Nanobody variants against a bacterial GYD family protein

Target, a bacterial GYD family protein: MALYMTQFSYSSDAWAALAKRPEDRGKVFGALVERFGGKFHDIYYCFGDYDGLVMYEAPDNATAAAIVVAATSPGHLKATKTTPLFTMSDAMELLRRAGGVSYRAPA

Starting nanobody (VHH), numbered sequentially along the chain: QLQLVESGGGLVQAGGSMRLSCAASGSLGNSLVGWHRQAPGKQRELVAAINEGKIIYDDSVKGRFTISRDNTKNTVYLQMNSLKVEDTAVYYCARHDWLGGRAESYWGQGTQVTVSS

A model of the two together, with the target as the first chain:
């Protein structure tokens, strides 16, 4: 299982619909993630270039892609950006392995 | 501009079969390409998708639909067997690209599939 963050933005119509009838989109997205054999963690709304983000696990990159495609299929999201994540534990192991080797840059 | 053209839709009796085709104007590469459908009064949903390493089906069509890809013709097919009335929808072909983690989707115009009892 790998960890992912997907940042998303809603269309204007989606924002209007949510303002009229608010709902917990984390529960809806979480159910989708679990249908694909993943694990949903959190949703946050934020300021910036994106309107929010979801944190979830999926078995592999292709499954994470399918989750995102399924989530965008209704047309209510105008943008998404999906980033695979490393935990601090993963990063420590990766850095330990990297520190054991040298690399020659092109000259 | 990438263009996607669907064909093969129409009217079919329940229990029947139909094959949809999606011709792309350019190479499909390693893109995720697939079929989505929008039934009357419902939101559009993913039906099946394929790239070079994986095939994905919605649970409602598993065992009945088969997606395939012909890279020499830049064409993706959806073979639909054992059709049910609830499969009635507009079927859209879509190509989904990933640019630095950003999803970019390109959609066809859609083809109507009507399953009558």
């Amino acid at each position: 299982m790998a960890l992912y963050m997907t940042q998303f933005s809603y269309s204007s119509d989606a924002w209007a619909a949510l303002a009229k009838r608010p709902e917990d989109r984390g529960k809806v997205f979480g159910a989708l993630v679990e249908r694909f054999g993943g694990k949903f963690h959190d949703i946050y709304y934020c300021f910036g270039d994106y309107d929010g983000l979801v944190m979830y696990e999926a078995p592999d990159n292709a499954t994470a892609a399918a989750i995102v495609v399924a989530a965008t299929s209704p047309g209510h999201l105008k943008a998404t950006k999906t980033t695979p994540l490393f935990t601090m534990s993963d990063a420590m192991e990766l850095l330990r392995r990297a520190g054991g080797v040298s690399y020659r840059a092109p000259a | 501009q990438l263009q996607l053209v669907e064909s093969g839709g129409g009217l079919v009796q329940a229990g029947g079969s139909m094959r949809l085709s999606c011709a792309a104007s350019g190479s499909l590469g390693n893109s995720l390409v697939g079929w989505h459908r929008q039934a009357p009064g419902k939101q559009r949903e993913l039906v099946a998708a394929i790239n070079e390493g994986k095939i994905i089906y919605d649970d409602s069509v598993k065992g009945r639909f088969t997606i395939s890809r012909d890279n020499t013709k830049n064409t993706v097919y959806l073979q639909m067997n054992s059709l049910k009335v609830e499969d009635t929808a507009v079927y859209y072909c879509a190509r989904h690209d990933w640019l630095g983690g950003r999803a970019e989707s390109y959609w066809g115009q859609g083809t109507q599939v009507t399953v009558s009892s």

All structures here were computer models, and the effects on binding were predicted from them rather than measured.

1. L32M, in the binder's CDR1, was predicted to strengthen binding. The leucine had only grazed target V69, whereas the methionine lay against A65 and A66 on the same target helix. Alanines leave a helix surface low and nonpolar, and a longer, flexible side chain probably reached it more easily. This variant became the baseline.

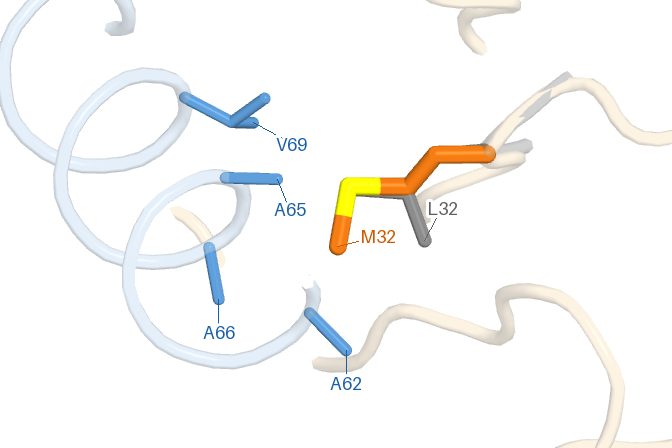
L32M with target A62, A65, A66 and V69, showing the old side chain in gray, the new one in orange and target residues in blue. The close-ups each come from a single predicted structure, whose polar contacts are dashed; only those that persist from model to model count as bonds in the text.

2. D58S, in CDR2, was predicted to weaken binding sharply and was dropped. The aspartate had formed a salt bridge with target R35, which a neutral serine cannot make. Losing the charge may have mattered, but the variant could not be placed reliably on the target, so the cause remained uncertain.

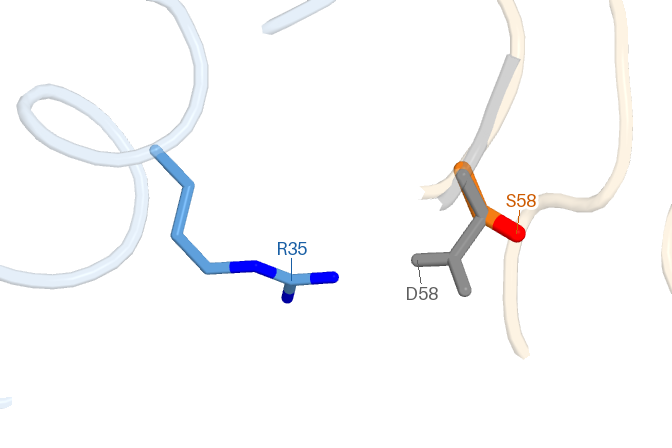
D58S near target R35, with the variant laid onto the earlier design's pose.

3. R102F, in CDR3, badly underperformed the baseline in silico. The arginine had rested against target K81 despite their like charges. The phenylalanine instead met target T72, K78 and A79 and hydrogen-bonded through its backbone to T80, while binder H36 gained contact with target S73. These gains did not explain the result, though the change of partners suggested that the loop had shifted into a less favorable arrangement.

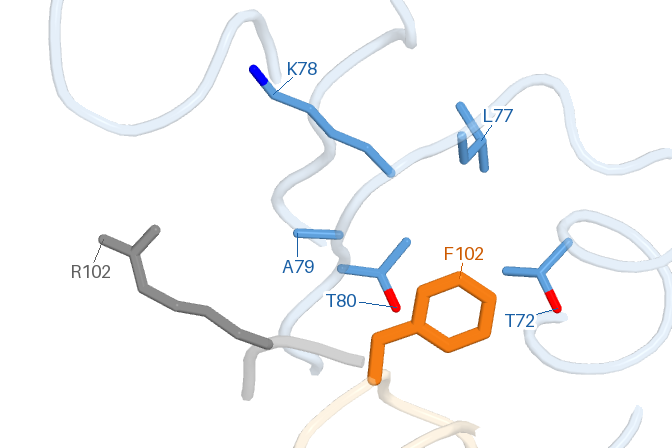
R102F with target T72, L77, K78, A79 and T80, the old binder laid onto the new pose.

4. N51R, in CDR2, was predicted to be very harmful. The asparagine had made only glancing contact with target A62, and the arginine variant gave no dependable model of the complex. A long, charged side chain may have been hard to accommodate beside that small nonpolar residue.

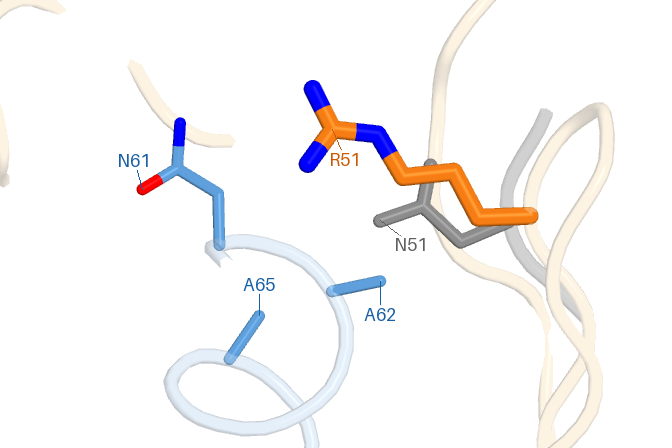
N51R beside target N61, A62 and A65.

5. G100Q, in CDR3, was predicted to be severely damaging. The glycine had just brushed target K81, and with glutamine there the binder's placement became uncertain. So slight an original contact did not account for so large a drop.

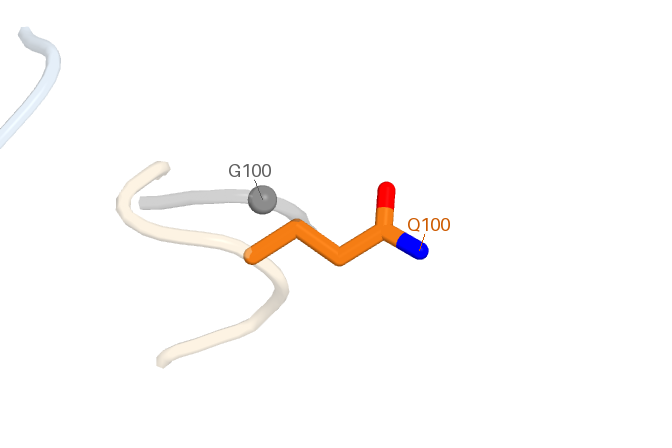
G100Q, with no target residue close enough to be drawn.

6. M32I was predicted to weaken binding greatly, so the methionine stayed. It had covered target A65 and A66, while the isoleucine variant yielded no trustworthy binding geometry. Isoleucine is also hydrophobic, but it is shorter and branches next to the backbone. Together with the leucine result, this suggested that reach and shape counted for more here than hydrophobicity alone.

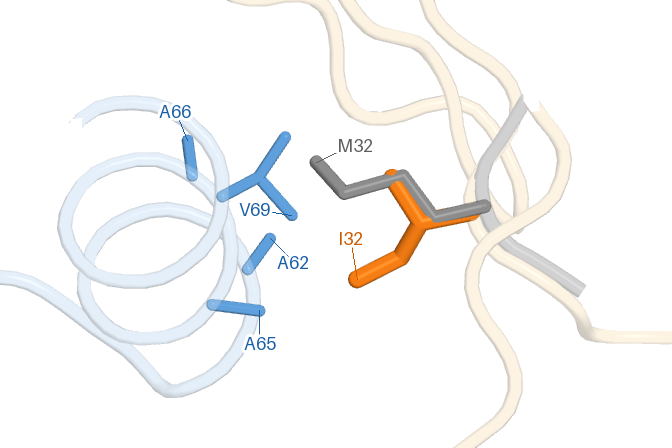
M32I with target A62, A65, A66 and V69.

7. W98H, in CDR3, underperformed by a wide margin in silico. The tryptophan had leaned on target A65 and V68, and the histidine's contacts could not be assigned with confidence. Its smaller, more polar ring was probably a poor partner for a patch of methyl groups with no side-chain hydrogen bonds to offer.

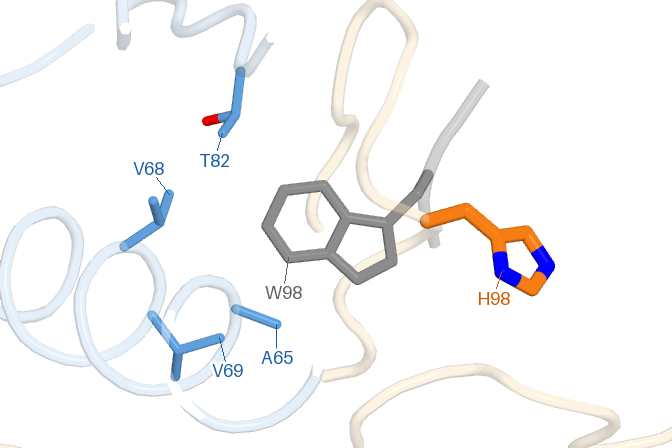
W98H with target A65, V68, V69 and T82.

8. H96P, in CDR3, was predicted to be highly damaging. The histidine had sat against target V69, and no reliable complex emerged with proline. Proline removes the backbone NH and restricts the chain's geometry, so it may have distorted the base of the loop as well as giving up that contact.

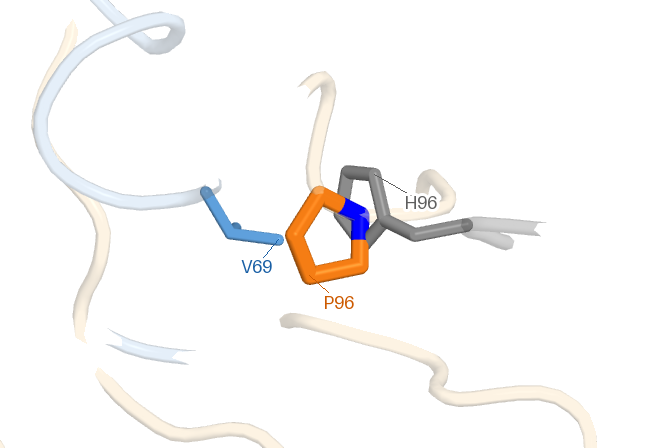
H96P near target V69, with the variant laid onto the earlier design's pose.

9. G101L, in CDR3, was predicted to weaken binding substantially. The glycine had shared a main-chain hydrogen bond with T82, in a target strand. The leucine variant's position was unresolved, but such pairing brings two backbones close together, and it plausibly relied on glycine's small size or its freedom to adopt unusual angles.

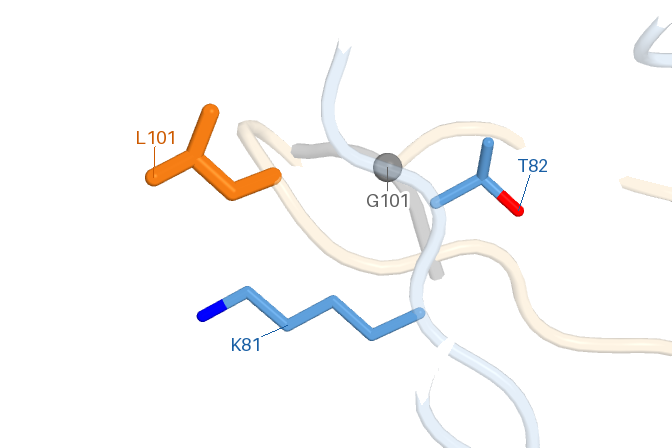
G101L beside target K81 and T82.

10. R102Y was predicted to be strongly harmful. It removed the positive charge that had lain next to target K81, yet produced no convincing docked structure. Both aromatic replacements had now fared far worse than arginine, which suggested that a flexible side chain suited this spot better than a rigid ring, even at the cost of some repulsion.

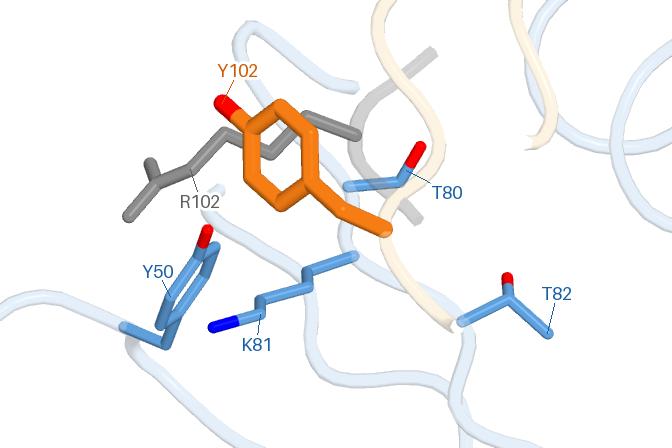
R102Y with target Y50, T80, K81 and T82.

11. W98F outperformed the baseline in silico. The phenylalanine kept the tryptophan's contacts with target A65 and V68 and also reached V69. A compact, wholly nonpolar ring probably settled more snugly against this hydrophobic stretch of helix than the larger indole had. The baseline became L32M/W98F.

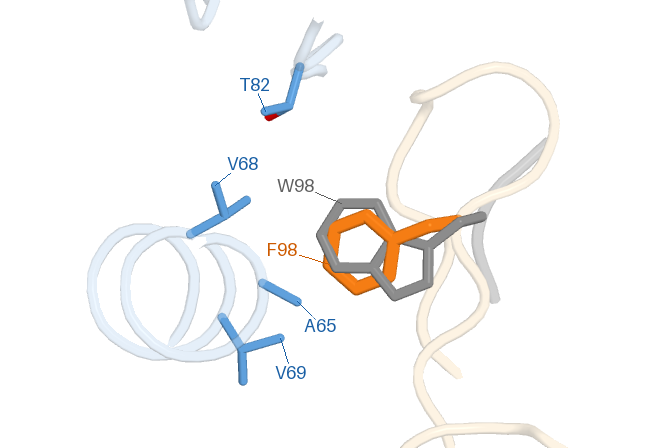
W98F with target A65, V68, V69 and T82.

12. F98I was predicted to weaken binding markedly. Where the phenylalanine had spanned target A65, V68 and V69, the isoleucine touched only A65. The side chain was still nonpolar, so the likely problem was that it lacked the length and flat face needed to cover the valines.

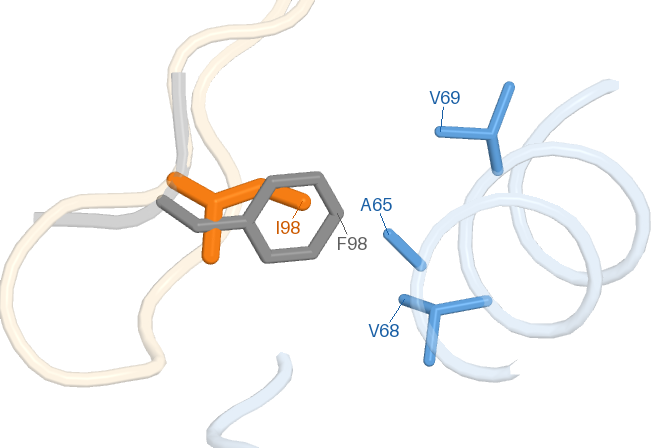
F98I with target A65, V68 and V69.

13. F98S underperformed heavily in silico. The serine held no consistent contact with the target, giving up the ring's hold on A65, V68 and V69. Binder R102 gained a hydrogen bond to target Y50, but that apparently fell well short of replacing the hydrophobic contact. Phenylalanine was retained.

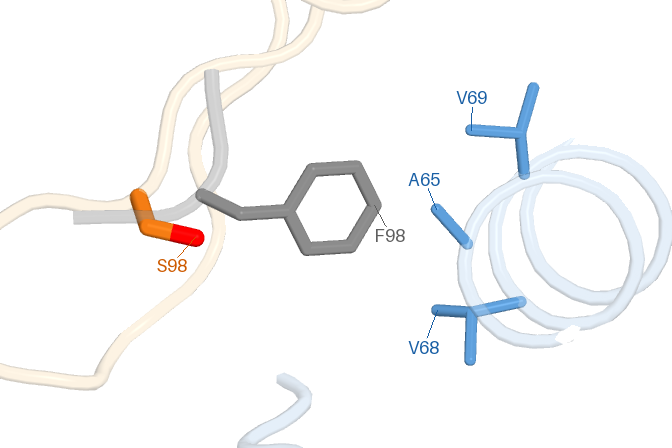
F98S with target A65, V68 and V69.

14. A103L, in CDR3, was predicted to be advantageous. The leucine preserved the alanine's main-chain hydrogen bond with target T80 and added side-chain contact with V69 and T72, so it engaged both strand and helix. Binder M32 also picked up target V69, while binder L46 lost it and binder D58 lost its salt bridge to target R35. The added nonpolar contact presumably outweighed those losses, and the baseline became L32M/W98F/A103L.

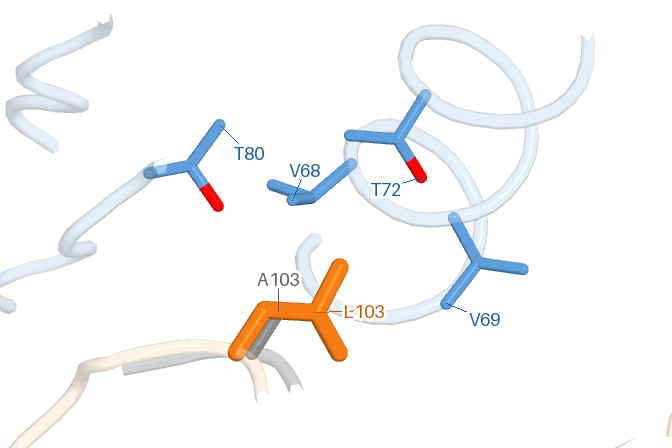
A103L with target V68, V69, T72 and T80.

15. G100D was predicted to be tolerated, with no clear gain, and was not carried forward. The aspartate turned the glycine's marginal contact with target K81 into a salt bridge, and the bridge from binder D58 to target R35 returned. Such pairs often yield little net benefit, because charged groups must shed water to form them. Still, the complementary charge may explain why aspartate was accepted where glutamine, on an earlier baseline, was not.

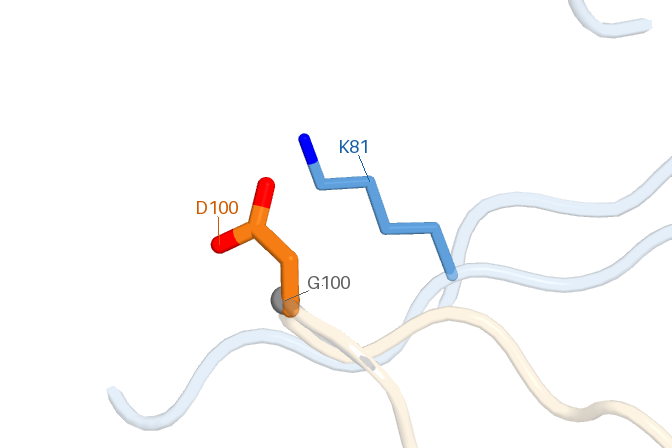
G100D beside target K81.

16. I55P, in CDR2, was predicted to be harmless but no better, leaving the baseline unchanged. Neither residue engaged the target consistently. Elsewhere, binder D58 regained its salt bridge with target R35, and binder K54 lost contact with target A62. These shifts either offset each other or mattered little.

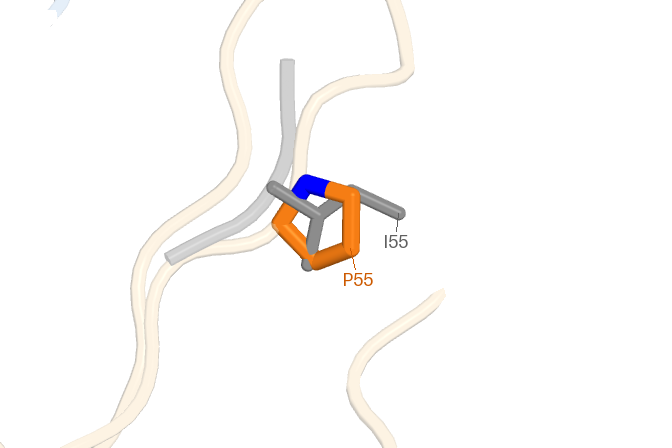
I55P, with no target residue near enough to be shown.

17. L99D, in CDR3, performed about as well as the baseline in silico and was not kept. Neither leucine nor aspartate made lasting contact with the target. The side chain probably faced solvent, which would explain why such a large chemical change had so little effect right next to the sensitive binder position 98.

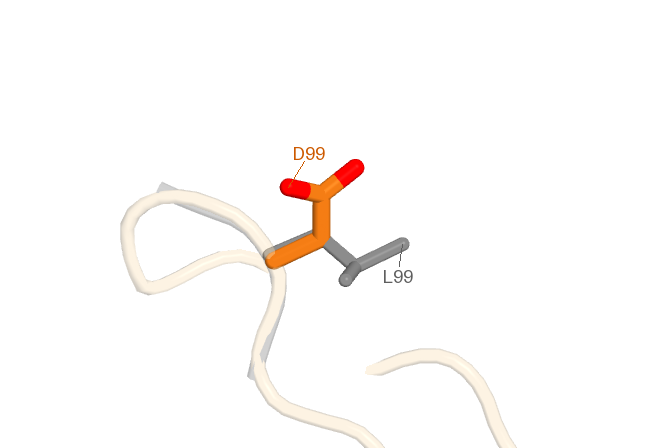
L99D, with no target residue close enough to appear.

The best design overall was L32M/W98F/A103L, which far outperformed the starting nanobody in silico and had a confidently modelled interface.

Final sequence: QLQLVESGGGLVQAGGSMRLSCAASGSLGNSMVGWHRQAPGKQRELVAAINEGKIIYDDSVKGRFTISRDNTKNTVYLQMNSLKVEDTAVYYCARHDFLGGRLESYWGQGTQVTVSS

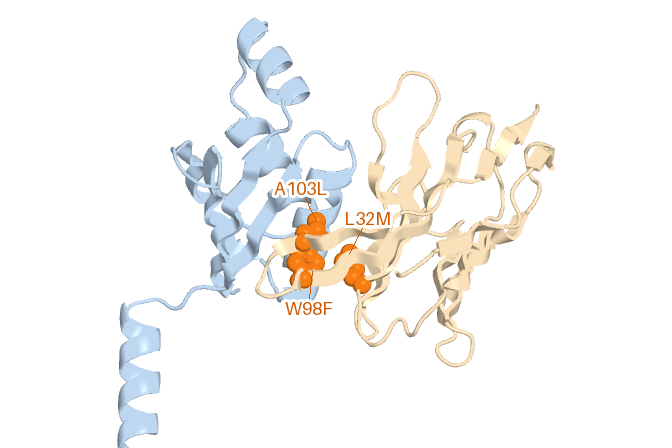
The whole final complex, with the target in pale blue, the binder in pale orange and the L32M/W98F/A103L side chains as orange spheres.

Against this target, the predictions favored well-fitted nonpolar side chains over the helical face formed by A65, A66, V68, V69 and T72. On the binder, that meant a flexible methionine at 32, a phenyl ring at 98 and a leucine at 103, all joining H96 around target V69. They also favored keeping CDR3 paired with the target strand, through the backbones of binder G101 and L103 and target T82 and T80, with arginine retained at binder position 102.

Around that core, binder K54 paired with target D60, and binder I56 covered target F36 and A66. The framework contributed too, with H36 and R44 hydrogen-bonding to target S73, and Q43 and L46 touching target P74 and A70, respectively. None of these positions was varied, so their preferences remained untested.

The predictions disfavored isoleucine at binder position 32, smaller or more polar replacements for phenylalanine at 98, added bulk at 101 and aromatic rings at 102, along with N51R, D58S, H96P and G100Q. Proline at 55 and aspartate at 99 or 100 were tolerated, but extra salt bridges brought no clear benefit. Every predicted gain came from a hydrophobic side chain that made fuller contact with the target helix.